Client: What is the target, and where does the binder sit?

Consultant: The target is the highly reducing polyketide synthase FUM1 from the Colletotrichum orbiculare species complex, possibly just one domain of it. The binder, a nanobody, covers a mostly helical site that mixes hydrophobic and charged side chains. All the structures and binding effects here are computed predictions, and none is a measurement.

Client: Here are the sequences.

Target: MSNEELSRAVRELSSNIVSLQSDETTSFLATHIGKTLCEFQLRREPGLDLQARLTDIGMDSLVSIEIRAWIRQWLGVDLATLENVGSGNLHKLAVTVQKRMMIAKHNSKT

Starting nanobody: DVQLQASGGGSVQAGGSLRLSCVASQNIFSNSRTGWYRQVPGSQRERVALIIDDESYYAGSVEGRFTISRDNAKNSIYLQMNNLKPEDSAVYYCRATGNKLYWGQGTQVTVSS

The two are predicted to dock like this:
């Protein structure tokens, strides 16, 4: 899936608050963030474990800068003020992104 | 569909300079995260220099000696390498992150002591 296709899919998921808050959306985000991290590091992704610690899949300070910029560009979420994207696992990172999308959708209604 | 071509490698004595160039087949660098990586045979490819949001980031081993730059009018990025050391010898690859990840084919840099 290209980044443009992913961005389009995320916009469709975000059009409906029920779909946006679902566990399926969490898993979708976690999977694609994880694939992108593997690409940044030239790693293969056989059996990507969404519960693995980010440091165990190669997250470091430079990778965290690059993935934050990617998330902002293609997923529309700016994590710069949330800084510690390298703690936890892919699932927790995806939940953080998902919550920011829900906050942004709520604010656009008001 | 986007092709990156790296050039400017060669042999130089320690203390010397080289300038690497990477030319893209279309306008990719203005809206992408881009940079240079290097690899010594038998080792993992390492990040050398990146441009993210118009800011430059460097590996500690090259900071102060290498400078990355971008010329969007020429669809190009560059790596100016000064005060080269034998440990800088590697194949250097450029990368662009657009709709997907694009890599150049690499250019060899050899620094003799």
């Amino acid at each position: 899936m290209s980044n443009e296709e992913l961005s389009r899919a995320v916009r469709e998921l975000s059009s409906n608050i029920v779909s946006l808050q679902s566990d399926e959306t969490t898993s979708f985000l976690a999977t694609h963030i994880g694939k992108t991290l593997c690409e940044f590091q030239l790693r293969r992704e056989p059996g990507l474990d969404l519960q693995a610690r980010l440091t165990d899949i190669g997250m470091d300070s430079l990778v965290s800068i690059e993935i934050r910029a990617w998330i902002r560009q293609w997923l529309g979420v700016d994590l710069a003020t949330l800084e510690n994207v390298g703690s936890g696992n892919l699932h927790k990172l995806a939940v953080t992104v998902q919550k920011r999308m829900m906050i942004a959708k709520h604010n656009s209604k008001t | 569909d986007v092709q990156l071509q790296a050039s400017g490698g060669g042999s130089v004595q320690a203390g010397g300079s080289l300038r690497l160039s990477c030319v893209a087949s279309q306008n990719i660098f203005s809206n992408s995260r881009t940079g240079w990586y290097r690899q010594v045979p038998g080792s993992q490819r390492e990040r050398v220099a990146l441009i993210i949001d118009d800011e430059s980031y460097y590996a500690g081993s090259v900071e102060g000696r290498f400078t990355i730059s971008r010329d969007n009018a020429k669809n190009s990025i560059y790596l100016q390498m000064n005060n080269l050391k034998p440990e800088d010898s590697a194949v250097y690859y450029c990368r662009a992150t657009g709709n997907k990840l694009y890599w150049g084919q690499g250019t060899q840099v050899t620094v003799s002591s």

Numbering runs sequentially along each chain, without an antibody scheme. What do Ile52Tyr and Asp53Gln do in the binder's CDR2 loop?

Consultant: They bring a predicted loss against the starting design. Binder Ile52 lies against target Ile65 and Glu66, while binder Asp53 forms a salt bridge with target Arg72. The mutant cannot be placed reliably, so its contacts are unknown. Tyrosine adds bulk and glutamine removes a charge, and either could be responsible.

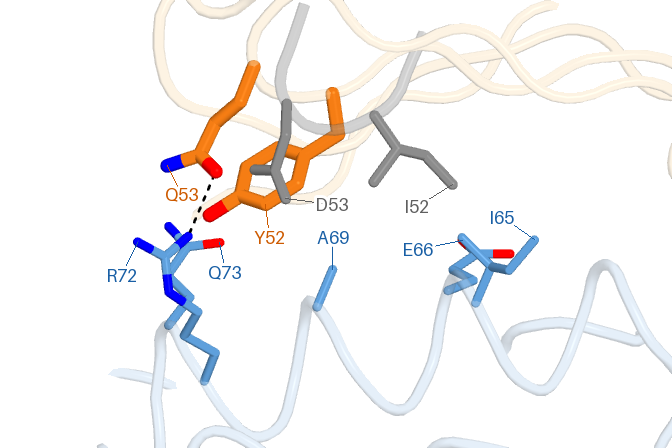
Ile52Tyr and Asp53Gln, with old side chains gray, new ones orange, and target residues including Ile65, Glu66 and Arg72 blue. Dashes in these pictures mark polar contacts in a single prediction; the text goes by what most predictions agree on, which may be fewer bonds.

Client: And Ile52Glu alone?

Consultant: Predicted affinity falls. Again there is no dependable pose, but an acid seems poorly suited to replace isoleucine beside the target's hydrophobic Ile65 and negative Glu66.

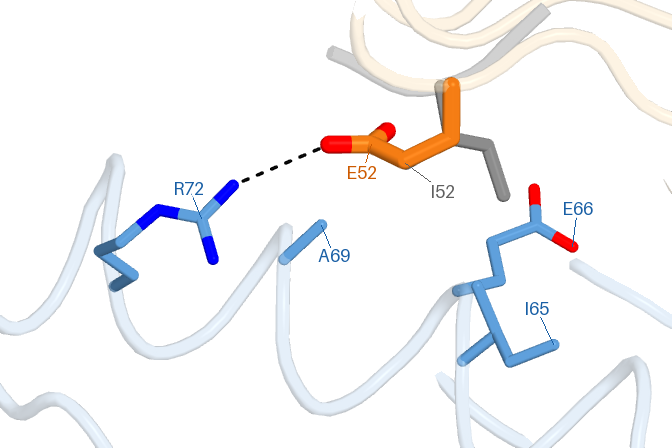
Ile52Glu with target Ile65, Glu66, Ala69 and Arg72.

Client: What about Arg33Tyr in CDR1 with Asn99Leu in CDR3?

Consultant: That pair is a predicted loss. Binder Arg33 rests on target Ala69 and Trp70 and hydrogen-bonds to Gln73. Binder Asn99 hydrogen-bonds to Ser2, Asn3 and Glu4 at the target's N-terminus. Leucine's side chain cannot make such bonds, but the mutant's placement is uncertain and neither mutation can be singled out.

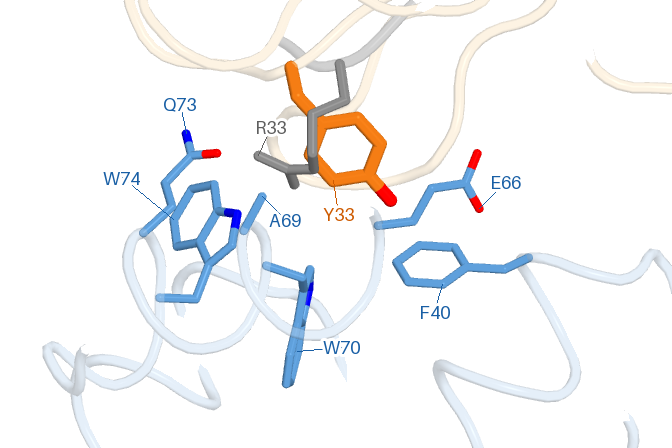
Arg33Tyr with target residues including Ala69, Trp70 and Gln73.

Client: How does Tyr57Ile in CDR2 fare?

Consultant: It lowers predicted affinity. The binder's tyrosine covers target Leu62 and Ile65. Isoleucine is also hydrophobic, so the ring's breadth or reach may matter, though no trustworthy pose is available to show it.

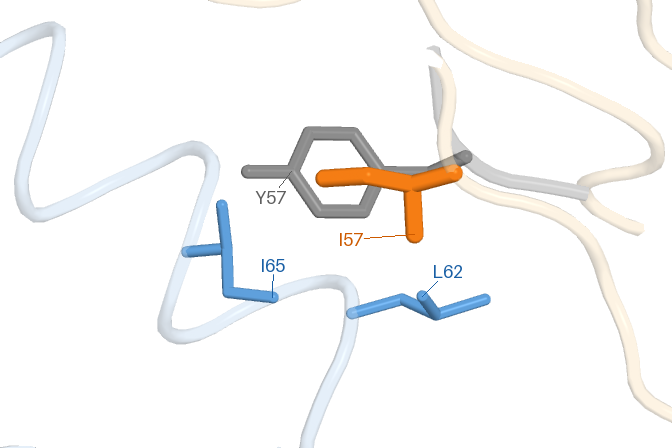
Tyr57Ile beside target Leu62 and Ile65.

Client: What happens with Arg33Met?

Consultant: Predicted affinity rises, making this the best design so far. Methionine gives up the hydrogen bond to target Gln73, keeps contact with Ala69 and Trp70, and also reaches Phe40 and Glu66. Binder Leu50 now touches target Glu66 too. A flexible, uncharged side chain probably fits this partly aromatic patch better than arginine does.

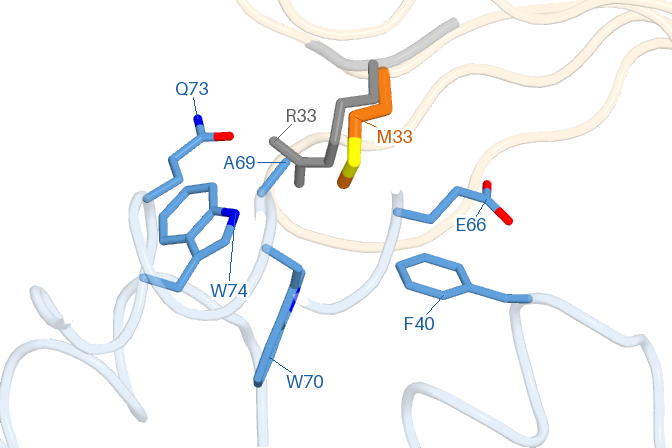
Arg33Met with target residues including Phe40, Glu66, Ala69 and Trp70.

Client: Keeping Met33, what about Leu50Asp and Tyr57Phe in CDR2, plus Leu101Gln in CDR3?

Consultant: Together they give a predicted loss. Binder Leu50 sits against target Leu62 and Glu66, whereas aspartate loses that packing and puts a negative charge near Glu66. Binder Phe57 still meets target Leu62 and Ile65, and binder Gln101 retains leucine's contacts with target Glu39 and Phe40. Repulsion is a plausible cause, although this mutant does not isolate it.

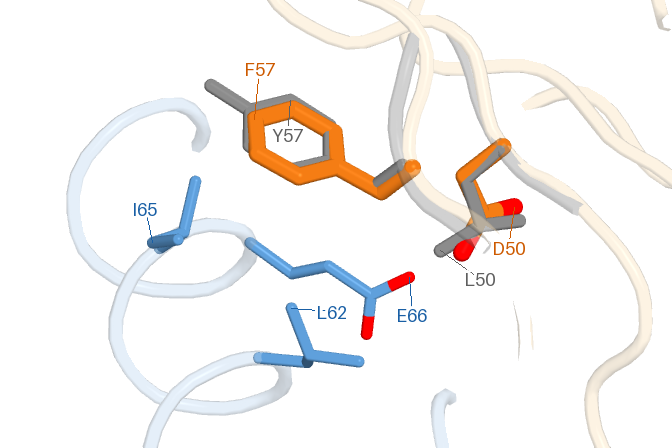
Tyr57Phe and Leu50Asp with target Leu62, Ile65 and Glu66.

Client: And Leu50Ile with the CDR3 mutations Gly98Leu and Asn99Asp?

Consultant: Predicted affinity falls. Binder Ile50 keeps target Glu66 but loses Leu62. The binder's backbone at 98 still hydrogen-bonds to target Asn3 and adds a bond to Trp74. Binder Asp99 holds Asn3 through its backbone, but loses the bonds to target Ser2 and Glu4 and brings a like charge close to Glu4. Those costs may outweigh the added bond.

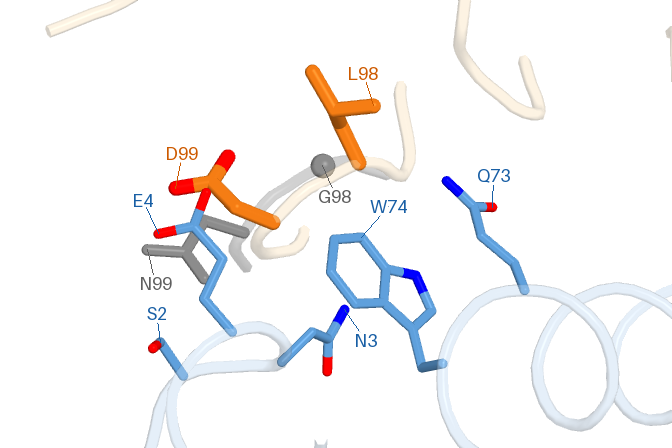
Asn99Asp and Gly98Leu with target residues including Asn3, Glu4 and Trp74.

Client: What do Thr97Val and Leu101Ile do in CDR3?

Consultant: They yield a predicted gain, and both join Met33 in the best design so far. Binder Thr97 only grazes target Phe40, while valine packs against it. Binder Ile101 keeps leucine's contacts with target Glu39 and Phe40, and the binder's framework Tyr37 picks up target Leu42. Trading a hydroxyl for a methyl beside an aromatic ring makes chemical sense, but the credit belongs to the pair.

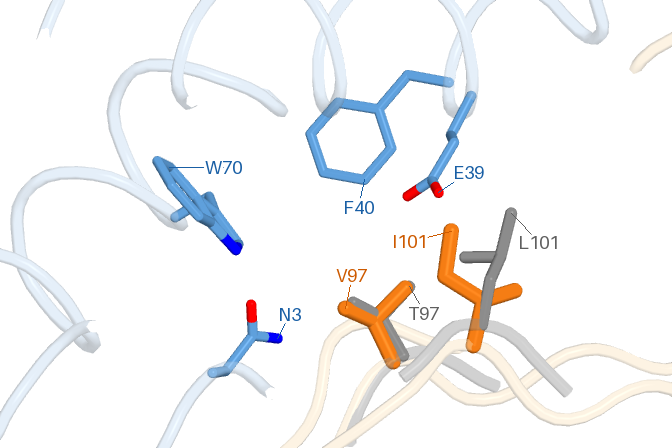
Leu101Ile and Thr97Val with target Asn3, Glu39, Phe40 and Trp70.

Client: From there, what about Leu50Ile, Tyr57Gln and, in CDR3, Arg95Tyr?

Consultant: The result is a predicted loss. Binder Arg95's salt bridge with target Glu66 becomes a hydrogen bond from tyrosine. Binder positions 50 and 57 both leave target Leu62, with Ile50 touching target Ile65 and Glu66, and Gln57 only Ile65. New contacts from binder Arg47 to target Phe40 and binder Ile52 to target Ala69 apparently do not compensate.

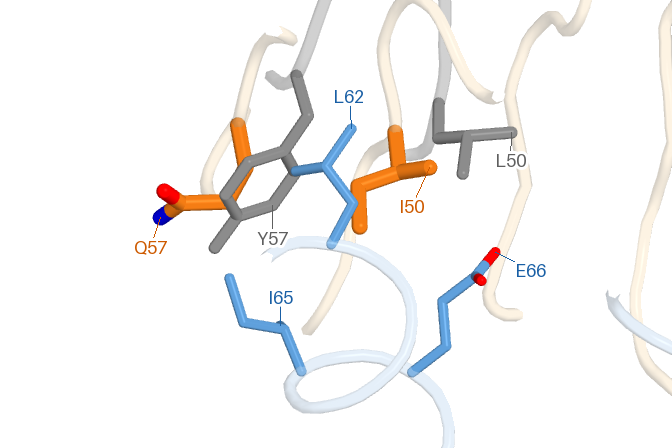
Leu50Ile and Tyr57Gln with target Leu62, Ile65 and Glu66.

Client: How about Ser30Ala and Thr34Val in CDR1, with Lys100Arg in CDR3?

Consultant: Predicted affinity rises, and all three enter the best design so far. Binder positions 30 and 34 make no lasting target contact before or after. Binder Lys100 just brushes target Asn3, whereas arginine settles against Ser2. The binder's framework Arg47 regains a salt bridge to target Asp60 seen in the starting design, but loses a hydrogen bond to the backbone of target Phe40. Binder Met33 loses target Ala69 and Trp70. These mixed changes do not clearly explain the gain.

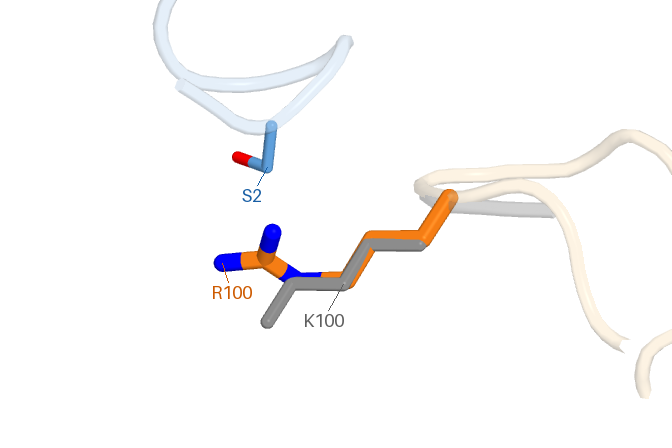
Lys100Arg beside target Ser2.

Client: What follows from Met33Arg with Asn99Ser?

Consultant: A large predicted loss. Arginine returns to target Ala69, Trp70 and Gln73, giving up methionine's contacts with Phe40 and Glu66. Serine keeps backbone bonding to target Asn3 but lacks the hydrogen bonds to Ser2 and Glu4. Binder Asn31, Tyr37 and Leu50 also lose target Gln73, Leu42 and Leu62 respectively, although binder Arg47 gains target Val63. The disturbance seems to spread well beyond the two mutations.

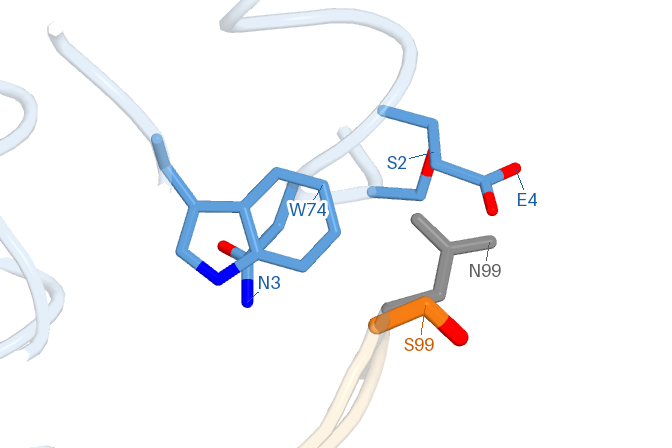
Asn99Ser with target Ser2, Asn3, Glu4 and Trp74.

Client: And Asp53Glu with Arg95Asn?

Consultant: Predicted affinity falls sharply. Binder Glu53 preserves the salt bridge to target Arg72, but binder Asn95 loses the one to target Glu66 and finds no stable partner. Binder Arg47 switches its bridge from target Asp60 to Glu66, and binder Tyr37 loses target Leu42. Removing the long, positive side chain at 95 is the likelier cause, though it is not tested alone.

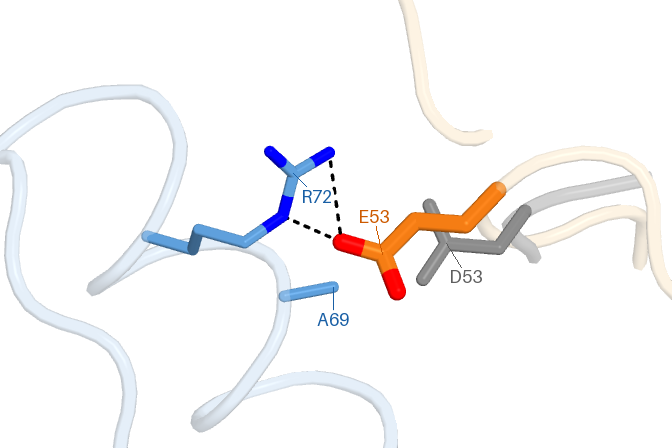
Asp53Glu with target Ala69 and Arg72.

Client: What about Met33Ser, Leu50Arg and Arg95Gly?

Consultant: They produce a large predicted loss. All three original side chains meet target Glu66, with binder Met33 also on target Phe40 and binder Leu50 on target Leu62. The mutant has no reliable pose, but it plausibly strips away both hydrophobic packing and a salt bridge.

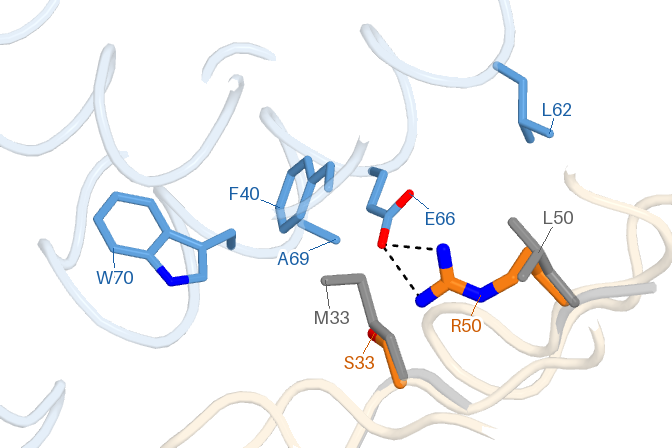
Leu50Arg and Met33Ser with target residues including Phe40, Leu62 and Glu66.

Client: What does Leu50Ile do by itself?

Consultant: Predicted affinity is essentially unchanged, and the best design so far keeps leucine. Both isomers contact target Leu62 and Glu66 here. This suggests that the earlier losses involving Leu50Ile owe more to the accompanying mutations, although the surrounding sequence differs.

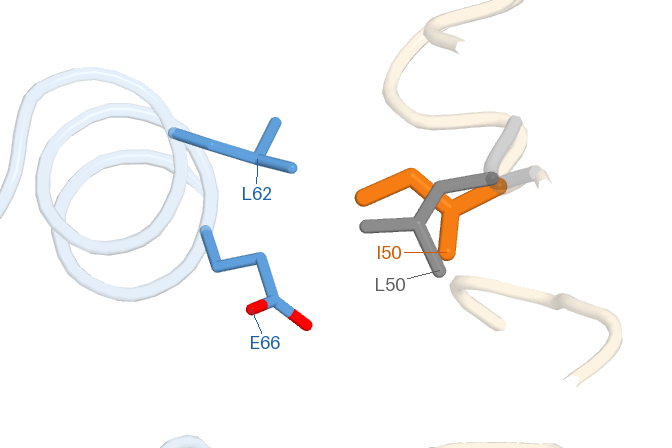
Leu50Ile beside target Leu62 and Glu66.

Client: And Met33Arg, Tyr57Ile and Arg95Met together?

Consultant: Predicted affinity falls steeply. These replace the binder's methionine on target Phe40 and Glu66, its ring on target Leu62 and Ile65, and its charged partner for target Glu66. The new arrangement is too uncertain to describe. Earlier single mutants favor methionine at 33 and tyrosine at 57, so the loss cannot be assigned to Arg95Met alone.

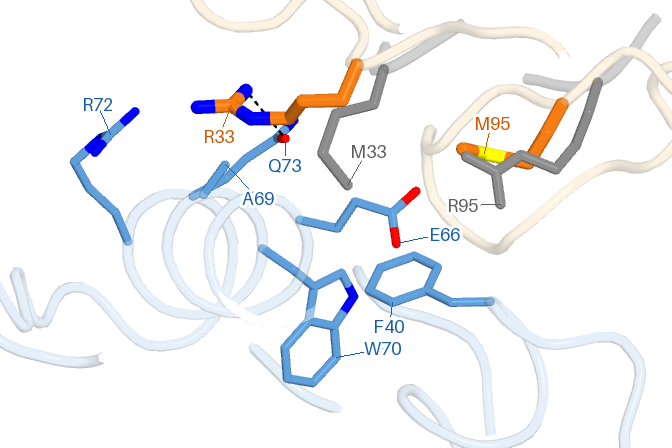
Met33Arg and Arg95Met with target residues including Phe40, Glu66 and Trp70.

Client: How does Asn99Val fare?

Consultant: It is a predicted loss. Valine keeps the backbone-to-backbone bond with target Asn3, but loses asparagine's hydrogen bonds to Ser2 and the backbones of Asn3 and Glu4, along with the packing against Glu4. Binder Met33 gains target Trp70, while binder Leu50 loses target Glu66. The target's N-terminus appears to need a side chain that can hydrogen-bond to it.

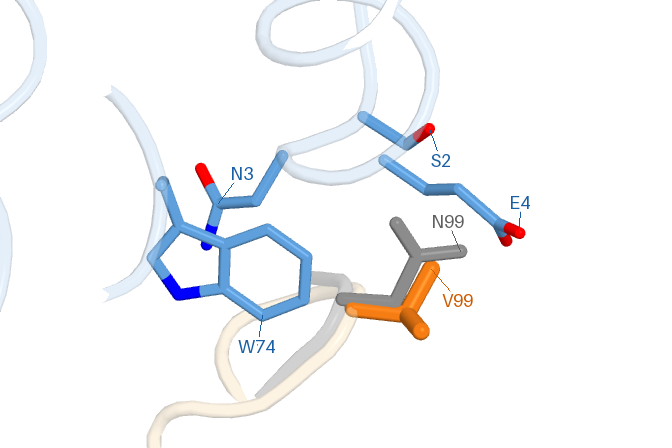
Asn99Val with target Ser2, Asn3, Glu4 and Trp74.

Client: Which design is best overall?

Consultant: The one carrying Ser30Ala, Arg33Met, Thr34Val, Thr97Val, Lys100Arg and Leu101Ile. It shows a large predicted gain over the start, and its interface is modelled with confidence.

Its sequence is: DVQLQASGGGSVQAGGSLRLSCVASQNIFANSMVGWYRQVPGSQRERVALIIDDESYYAGSVEGRFTISRDNAKNSIYLQMNNLKPEDSAVYYCRAVGNRIYWGQGTQVTVSS

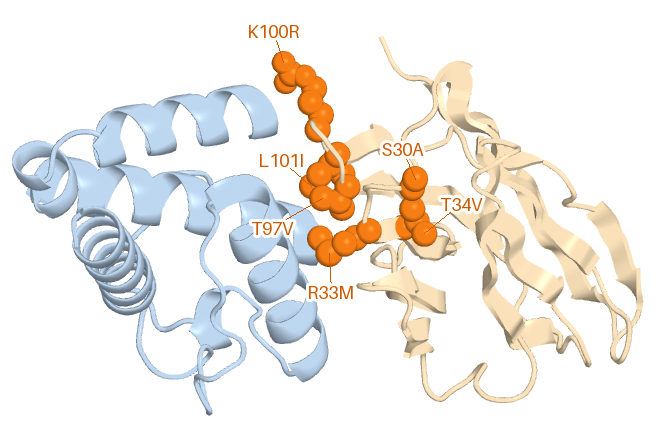
The whole final complex, with the target pale blue, the binder pale orange, and side chains that differ from the start as orange spheres.

Client: What does this target want from a binder?

Consultant: The predictions favor hydrophobic cover over two patches. Around target Phe40, they prefer methionine to arginine at binder position 33, along with Val97 and Ile101 as a pair. Around target Leu62 and Ile65, they favor leucine or isoleucine at binder position 50, isoleucine at 52 and tyrosine at 57. The binder's framework Tyr37, Arg45 and Trp103 also meet target Leu42, though no mutant tests them.

The favored design pairs binder Arg95 with target Glu66, binder Asp53 with target Arg72, and binder Arg47 with target Asp60. Every mutant replacing Arg95 shows a predicted loss, always alongside other mutations. Binder Asn99 hydrogen-bonds to the target's N-terminus, and the backbones of binder Gly98 and Asn31 hold target Asn3 and Gln73 respectively. Binder Ala30, Val34 and Arg100 are supported only as a group.

The predictions argue against acids at binder positions 50, 52 and 99, which lie near target glutamates. They also disfavor trading the ring at 57 for isoleucine, removing the positive charge at 95, or giving up asparagine's hydrogen bonds at 99.